# A nanobody against a glyoxalase-like domain-containing protein

Target, a glyoxalase-like domain-containing protein: MHRSRVSTVLIDVPREQASRSAQFWAGALGVRADSPPGEPQYVTLHGALPGLVTAVQALEEGEARYHLDIETDDVDAEVERLVGLGAVEESSWQGCRTLRVPGGQLVCVIPLHSDPDEFAARATSWP

Starting nanobody, numbered sequentially rather than by an antibody scheme: QVQLVESGGGLVQPGGSLRLSCAASGFTLSRYWMYWVRQAPGKGPEWLSHMSFGGNIIKYTDSVKGRFTISRDNAKNTLYLQMNSLKPDDTAVYYCVAVTGRFTSVYYWGQGTQVTVSS

Predicted structure:
Amino acid sequence: MHRSRVSTVLIDVPREQASRSAQFWAGALGVRADSPPGEPQYVTLHGALPGLVTAVQALEEGEARYHLDIETDDVDAEVERLVGLGAVEESSWQGCRTLRVPGGQLVCVIPLHSDPDEFAARATSWP
Amino acid sequence: QVQLVESGGGLVQPGGSLRLSCAASGFTLSRYWMYWVRQAPGKGPEWLSHMSFGGNIIKYTDSVKGRFTISRDNAKNTLYLQMNSLKPDDTAVYYCVAVTGRFTSVYYWGQGTQVTVSS
């Protein structure tokens, strides 16, 4: 038994476009934007989507895209569950456990990063 | 009632080593993202290193990479920063910071410990 939830919407852009893209989205959504300490590849768009982290991510390579993060208390179990549903784990993408789902989109499975009470309130439990 | 208390600072010669400790009380340290930040006189805070829940992600700023090591002892509820090959530019007050999430603005700061590197 483990728990998971969609925690984050990522707006992925080539590194060269990241500053301009972050400025655009902060303006378009009317939100404050800044980077977490020590992680300048992210610009957090605070409060853009209720209940979700929304951020612009600078890519070292690859094309602009959107992806979702799934936050979980058991990464191995969640990856196994999603693979059982038809996802395929890719061996390397931005240093995370990245799955390609049916339809071609990417999902990153990541360990807990949210406030524990927020996670508990929003997560689904899996057998 | 959350408290972080740094210790292990002091005066050291260039090339020397120090190990900083950050003791946590009122919460379980391993359930937080943990950071080391320093502030030199007349300068703003500088992020040095951080560690995710359980230590799966560890990162360092370039100026300390290879010289400093962040680690944690869950049994003692304590975070560490091993500092080797110290330079005069490392002189600062060093803080540990506990963060409730990677993209949150809720931070708990320690009191700081002074590190002075000089001949």

Binding has not been measured; every structure and effect described here is a computational prediction.

## CDR3 and the target's charged side chains

The first variant is Thr100Lys, in the binder's CDR3, where threonine only grazes target His113, Ser114 and Asp115. Introduced into the binder, Thr100Lys gives a predicted affinity that is greatly improved. Lys100 forms a salt bridge with target Asp115, and binder Arg102 now rests against target His113. The longer, positive side chain probably reaches a carboxylate that threonine cannot engage. This variant becomes the parent, the design on which further substitutions are made.

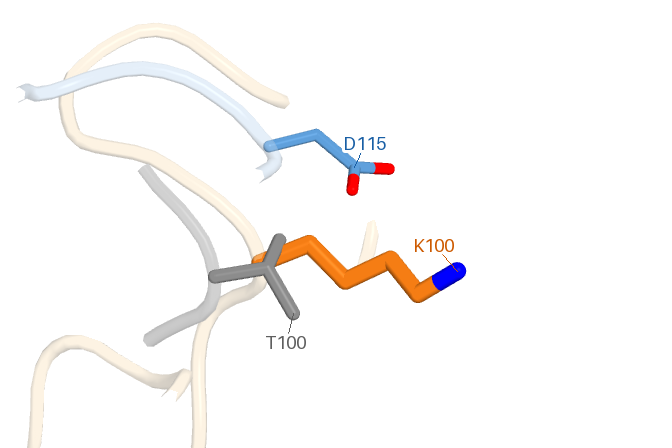
Thr100Lys beside target Asp115, with the old side chain in gray, the new one in orange and the target residue in blue. Throughout, dashed lines are the polar contacts of just the one model drawn; the text goes by what most predictions agree on, which may be fewer bonds.

Next comes Gly54Val/Thr104Ser/Ser105Asp. Gly54 in CDR2 has no stable contact; in CDR3, Thr104 brushes target His46, and Ser105 brushes target Arg32 and His46. Looking at this combination, the predicted binding verdict is favorable. Asp105 forms a salt bridge with Arg32 and lies against His46, while binder Tyr107 gains contact with target Pro37. Val54 and Ser104 make no lasting contact, so the new charge pair is the likeliest explanation, although it is not tested alone here. All three substitutions carry forward.

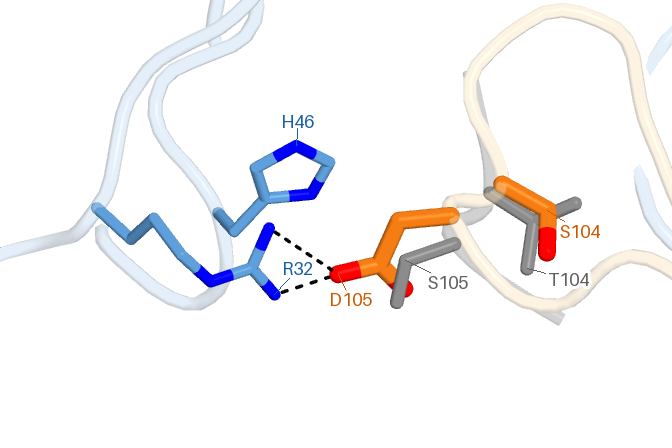
Ser105Asp and Thr104Ser with target Arg32 and His46.

## Aromatic residues across the binding face

In Phe53Ser/Asn56Thr/Val99Ser, the largest residue replaced is CDR2 Phe53, which covers target Leu112, His113, Ser114 and Pro116. Nearby Asn56 just reaches target Pro111, and CDR3 Val99 has no regular partner. As a variant of the parent, this is predicted to be a roughly equally effective binder. Neither serine engages the target, Thr56 still grazes Pro111, and binder Val54 settles against Leu112. The phenyl ring appears dispensable, perhaps because valine partly replaces its nonpolar contact. The parent is kept.

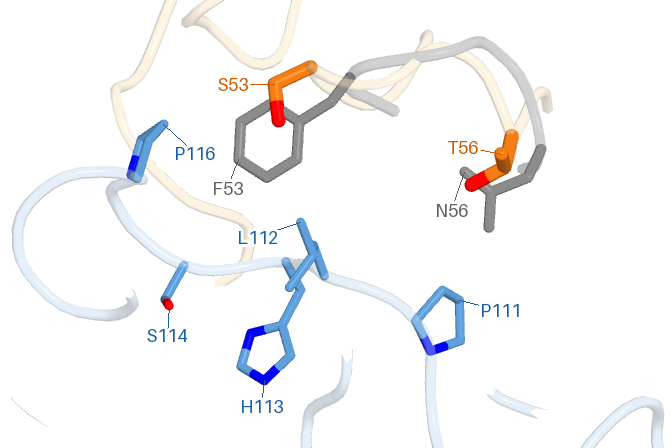
Phe53Ser and Asn56Thr with target Pro111, Leu112, His113, Ser114 and Pro116.

Tyr35Leu/Phe103Trp changes two rings. Tyr35 in CDR1 rests on target Pro37, and Phe103 in CDR3 sits among target Pro36, Tyr42, Val53 and His113. The binder with this pair is a much weaker predicted hit than the parent, and is set aside. Leu35 still meets Pro37. Trp103 keeps the old partners, adds target Thr44 and Ala55, and hydrogen-bonds to His113, but binder Trp33 loses its hydrogen bond to the His113 backbone. More contact need not mean a better fit: the bulky indole may disturb its surroundings, or leucine may be a poor replacement for a ring against proline.

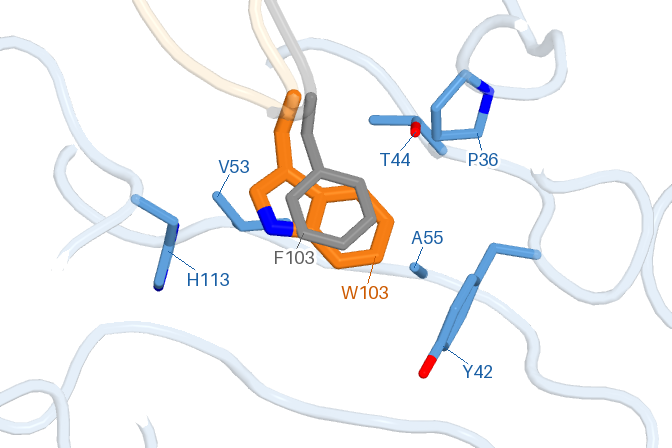
Phe103Trp among target Pro36, Tyr42, Thr44, Val53, Ala55 and His113.

## Charge pairs in the three CDRs

Arg31Lys/Lys59Asp alters two basic residues. CDR1 Arg31 touches target Pro116 and pairs with Asp117 in the same helix, while CDR2 Lys59 pairs with target Glu39. Arg31Lys/Lys59Asp is a predicted loss for binding and is not retained. Lys31 preserves both of arginine's interactions, whereas Asp59 loses touch with the target, and binder Ile57 picks up target Pro111. The charge reversal is the more plausible cause, since it removes a salt bridge and puts an acid near Glu39.

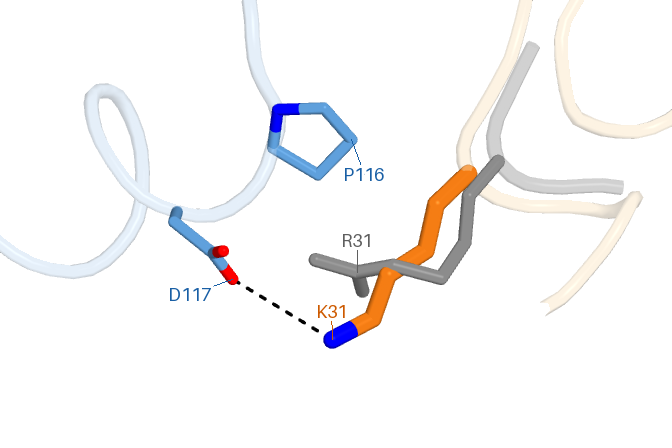
Arg31Lys with target Pro116 and Asp117.

Lys59Tyr/Asp105Ser replaces the binder's lysine partner for target Glu39, along with the aspartate that meets target Arg32 and His46. Introduced together, these substitutions compromise the computed affinity, and the parent stays. Tyr59 lies against target Gly38, and Ser105 only skims its two partners. Binder Trp33 also loses its hydrogen bond to target His113, and framework Trp47 loses contact with Gly38. Neutral hydroxyl groups seem unable to replace the salt bridges, though the cost cannot be divided between the positions.

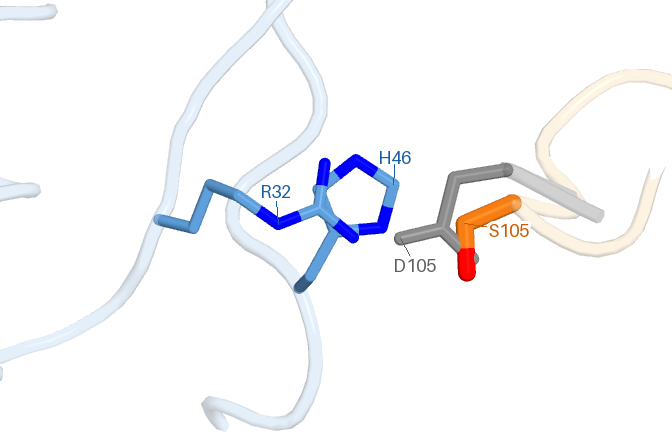
Asp105Ser with target Arg32 and His46.

## Along CDR3 and across to CDR2

Tyr107Val exchanges a CDR3 ring that leans on target Pro37 for a small branched side chain. Looking at Tyr107Val, the modelled binding verdict is neutral. Valine makes no persistent contact, which suggests that this particular contact with Pro37 contributes little. The parent keeps Tyr107.

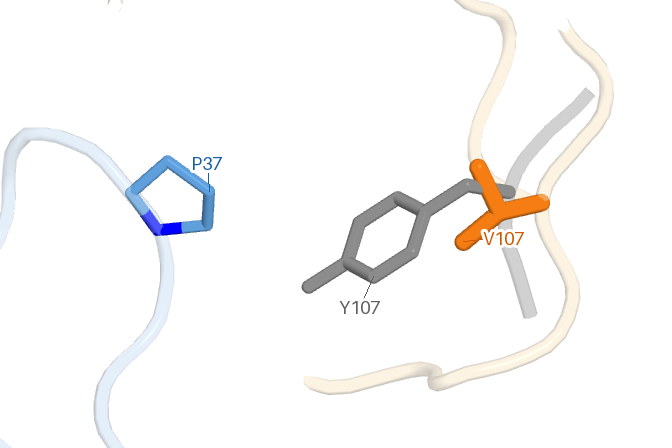
Tyr107Val with target Pro37.

Asp105Phe changes only the binder residue that pairs with target Arg32 and touches His46. As a variant of the parent, Asp105Phe is predicted to be a weaker binder. The ring contacts target Asp34, Thr44 and His46, while binder His50 and Arg102 add packing against target Gly38 and Glu39, respectively. These additions apparently fail to repay the lost salt bridge, supporting a role for negative charge here. Asp105 stays.

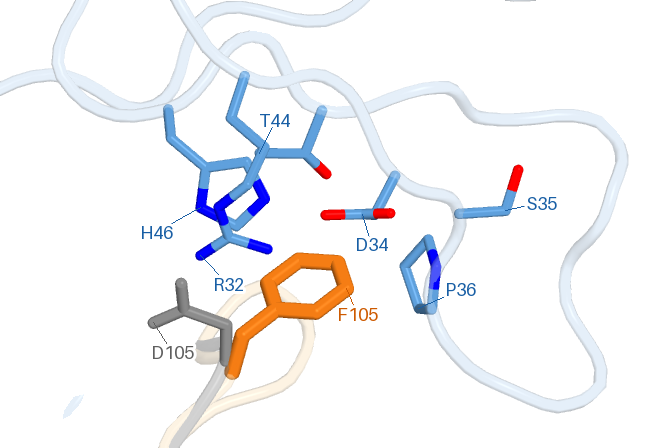
Asp105Phe with nearby target residues, including Arg32, Asp34, Thr44 and His46.

Gly101Glu/Asp105Gly removes the same partner of target Arg32 and His46, and replaces a CDR3 glycine that lightly touches target His113, Ser114 and Asp115. The binder with both substitutions is a far weaker predicted hit than the parent, and is dropped. It cannot be placed reliably on the target, so there are no new contacts to interpret. Besides the removal of the acid at 105, glutamate at 101 might crowd the interface or repel Asp115, but this is conjecture.

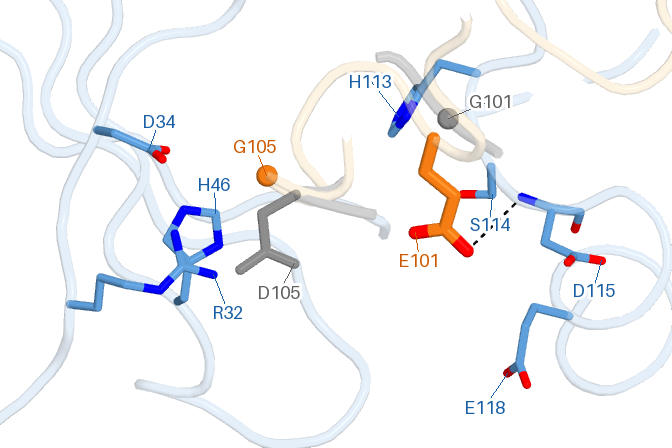
Gly101Glu and Asp105Gly with target residues including Arg32, His46, His113, Ser114 and Asp115.

Phe53Ser/Val106Glu removes the CDR2 ring lying over target Leu112, His113, Ser114 and Pro116, and puts a charge at a CDR3 position with no stable target contact. The pair is a predicted gain for binding and becomes the new parent. Ser53 only grazes Leu112 and His113, and Glu106 finds no steady partner. Binder His50, Val54 and Arg102 gain contacts with target Gly38, Leu112 and Tyr42, respectively, while Arg102 gives up its packing against His113. A small resettling of the interface may help, but the contacts offer no clear explanation, and neither substitution can be credited alone.

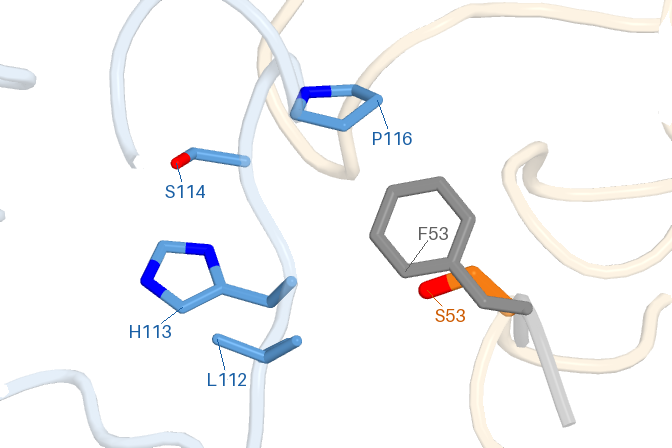
Phe53Ser with target Leu112, His113, Ser114 and Pro116.

Ile57Thr/Lys100Tyr/Arg102Thr spans CDR2 and CDR3. In this parent, Ile57 brushes target Glu39 and Lys100 lies against target Asp115. Arg102 forms a salt bridge with Glu39, touches target Tyr42 and shares a backbone-to-backbone hydrogen bond with target His113. Introduced into the binder, the three substitutions severely compromise predicted affinity, and none is kept.

Thr57 has no stable contact, Tyr100 spreads over target Ser114, Asp115 and Pro116, and Thr102 touches target Pro36 and Glu39 without the salt bridge or backbone bond. Binder Phe103 gains target Ala55, but CDR1 loses both the Arg31 salt bridge and Trp33's hold on His113. Removing two positive charges from an acidic neighborhood plausibly unsettles the wider interface.

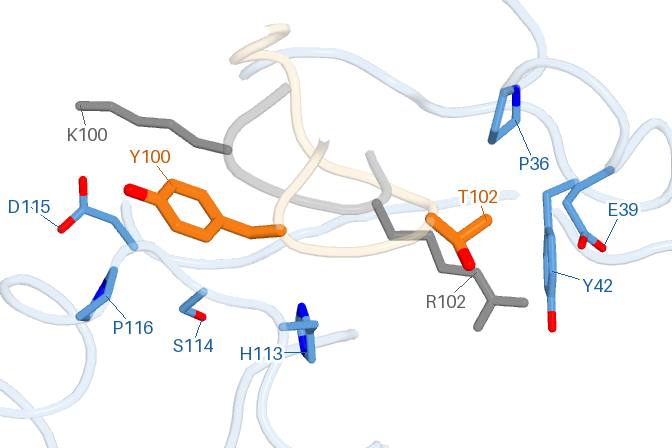
Lys100Tyr and Arg102Thr with target residues including Glu39, Tyr42, His113 and Asp115.

## The target's Pro37 loop and the base of CDR3

Tyr35Phe/Tyr107Leu changes two binder tyrosines that both touch target Pro37. Looking at this pair, the predicted verdict is strongly unfavorable, so the parent stands. Both replacements still meet Pro37, and binder Asp105 adds packing against target Arg32. However, binder His50 loses target Gly38, and binder Phe103 loses target Thr44. Since position 107 tolerates valine in an earlier parent, suspicion falls on the missing Tyr35 hydroxyl, although no hydrogen bond from it to the target is seen.

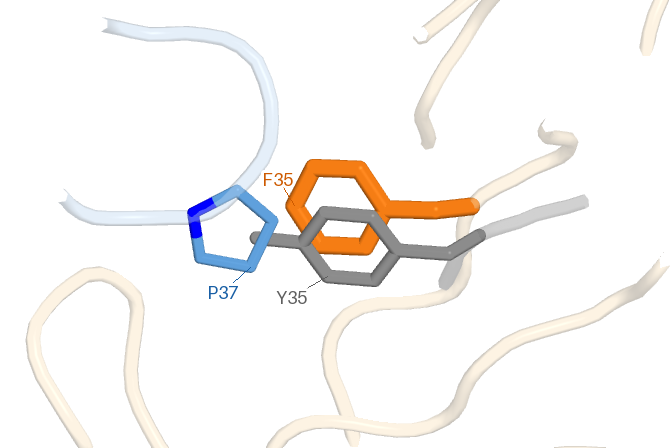
Tyr35Phe with target Pro37.

Tyr35Trp on its own enlarges the CDR1 ring facing target Pro37. As a variant of the parent, it is expected to bind more weakly and is not adopted. Trp35 keeps the proline contact, but binder His50 loses target Gly38, binder Lys59 loses its salt bridge to target Glu39, and binder Arg102 loses target Tyr42. Aromatic character alone seems insufficient; the larger ring probably shifts how this loop sits against the binder.

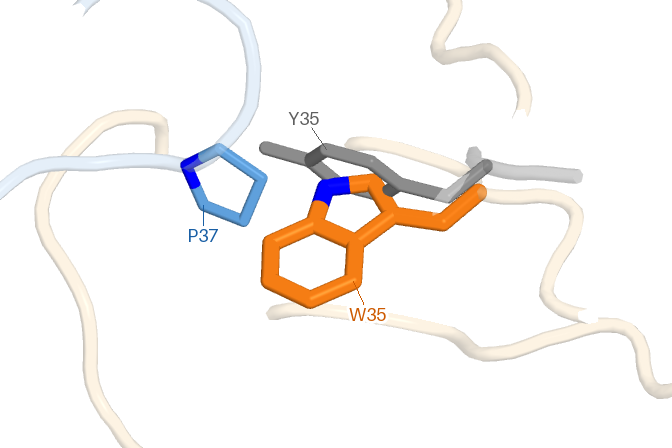
Tyr35Trp with target Pro37.

Val99Ser makes a residue at the base of CDR3 polar, where valine has no regular target contact. Val99Ser is binding-neutral in the prediction. Serine also stays clear of the target, while binder Arg102 and Asp105 add packing against their salt-bridge partners. The position appears to matter little to recognition, consistent with the earlier variant containing Ser99. The parent is unchanged.

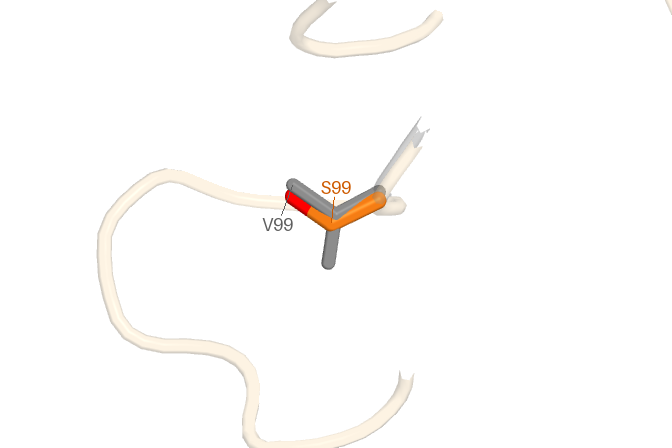
Val99Ser, with no target residue near enough to be drawn.

In Tyr35Phe/His50Phe/Asn56Thr, Tyr35 starts against target Pro37 and CDR2 His50 against target Gly38 and Glu39. Asn56, in this parent, hydrogen-bonds to the backbone of target Gln94. The binder with these substitutions is a much weaker predicted hit than the parent. Phe35 retains Pro37, Phe50 retains only Glu39, and Thr56 loses the hydrogen bond. Binder Trp47, Lys59 and Arg102 also lose their respective interactions with target Gly38, Glu39 and Tyr42. Stripping polar groups from two rings may spoil the fit around this loop, but the change at 56 could contribute too.

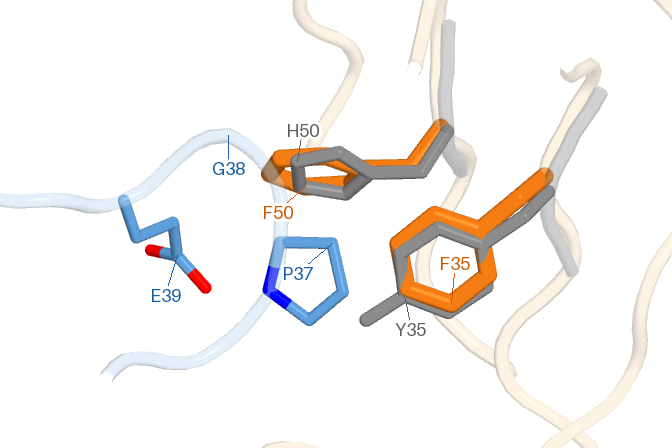
His50Phe and Tyr35Phe with target Pro37, Gly38 and Glu39.

## The whole interface

The best design overall carries Phe53Ser/Gly54Val/Thr100Lys/Thr104Ser/Ser105Asp/Val106Glu. It is predicted to bind far better than the starting nanobody, and its interface is modelled with confidence.

Final sequence: QVQLVESGGGLVQPGGSLRLSCAASGFTLSRYWMYWVRQAPGKGPEWLSHMSSVGNIIKYTDSVKGRFTISRDNAKNTLYLQMNSLKPDDTAVYYCVAVKGRFSDEYYWGQGTQVTVSS

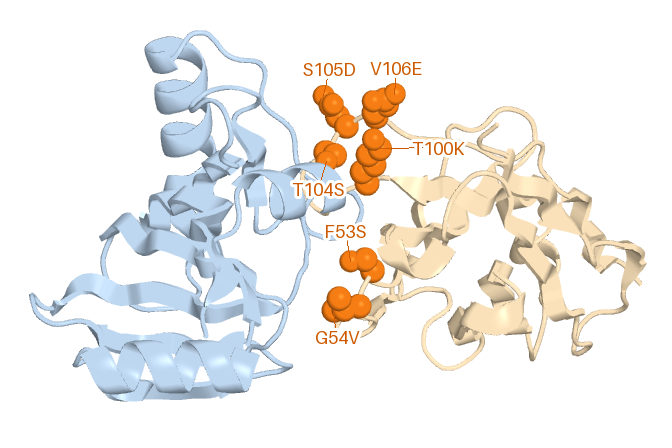
The final complex, with the target in pale blue, the binder in pale orange and side chains that differ from the start as orange spheres.

The predictions favor a binder whose charges complement the target's. The clearest cases are lysine at 100, beside target Asp115, and aspartate at 105, opposite target Arg32. Combined substitutions also argue for keeping Lys59 and Arg102 near target Glu39. At 31, either arginine or lysine maintains the salt bridge to target Asp117.

They also favor the original rings at several binder positions. Tyrosine is preferred at 35, against target Pro37, since every variant replacing it fares worse. Phe103 and His50 are worth keeping, though neither is changed alone. Trp33, on target His113, and Trp47, on target Pro37 and Gly38, are part of the modelled interface but are never substituted. There is more freedom at 53 and 99, which accept serine, and at 107, which accepts valine.

The changes to avoid, on these predictions, are trading a salt bridge for broader nonpolar contact, putting an acid at 59 and, less certainly, replacing Gly101 with glutamate or enlarging the ring at 103.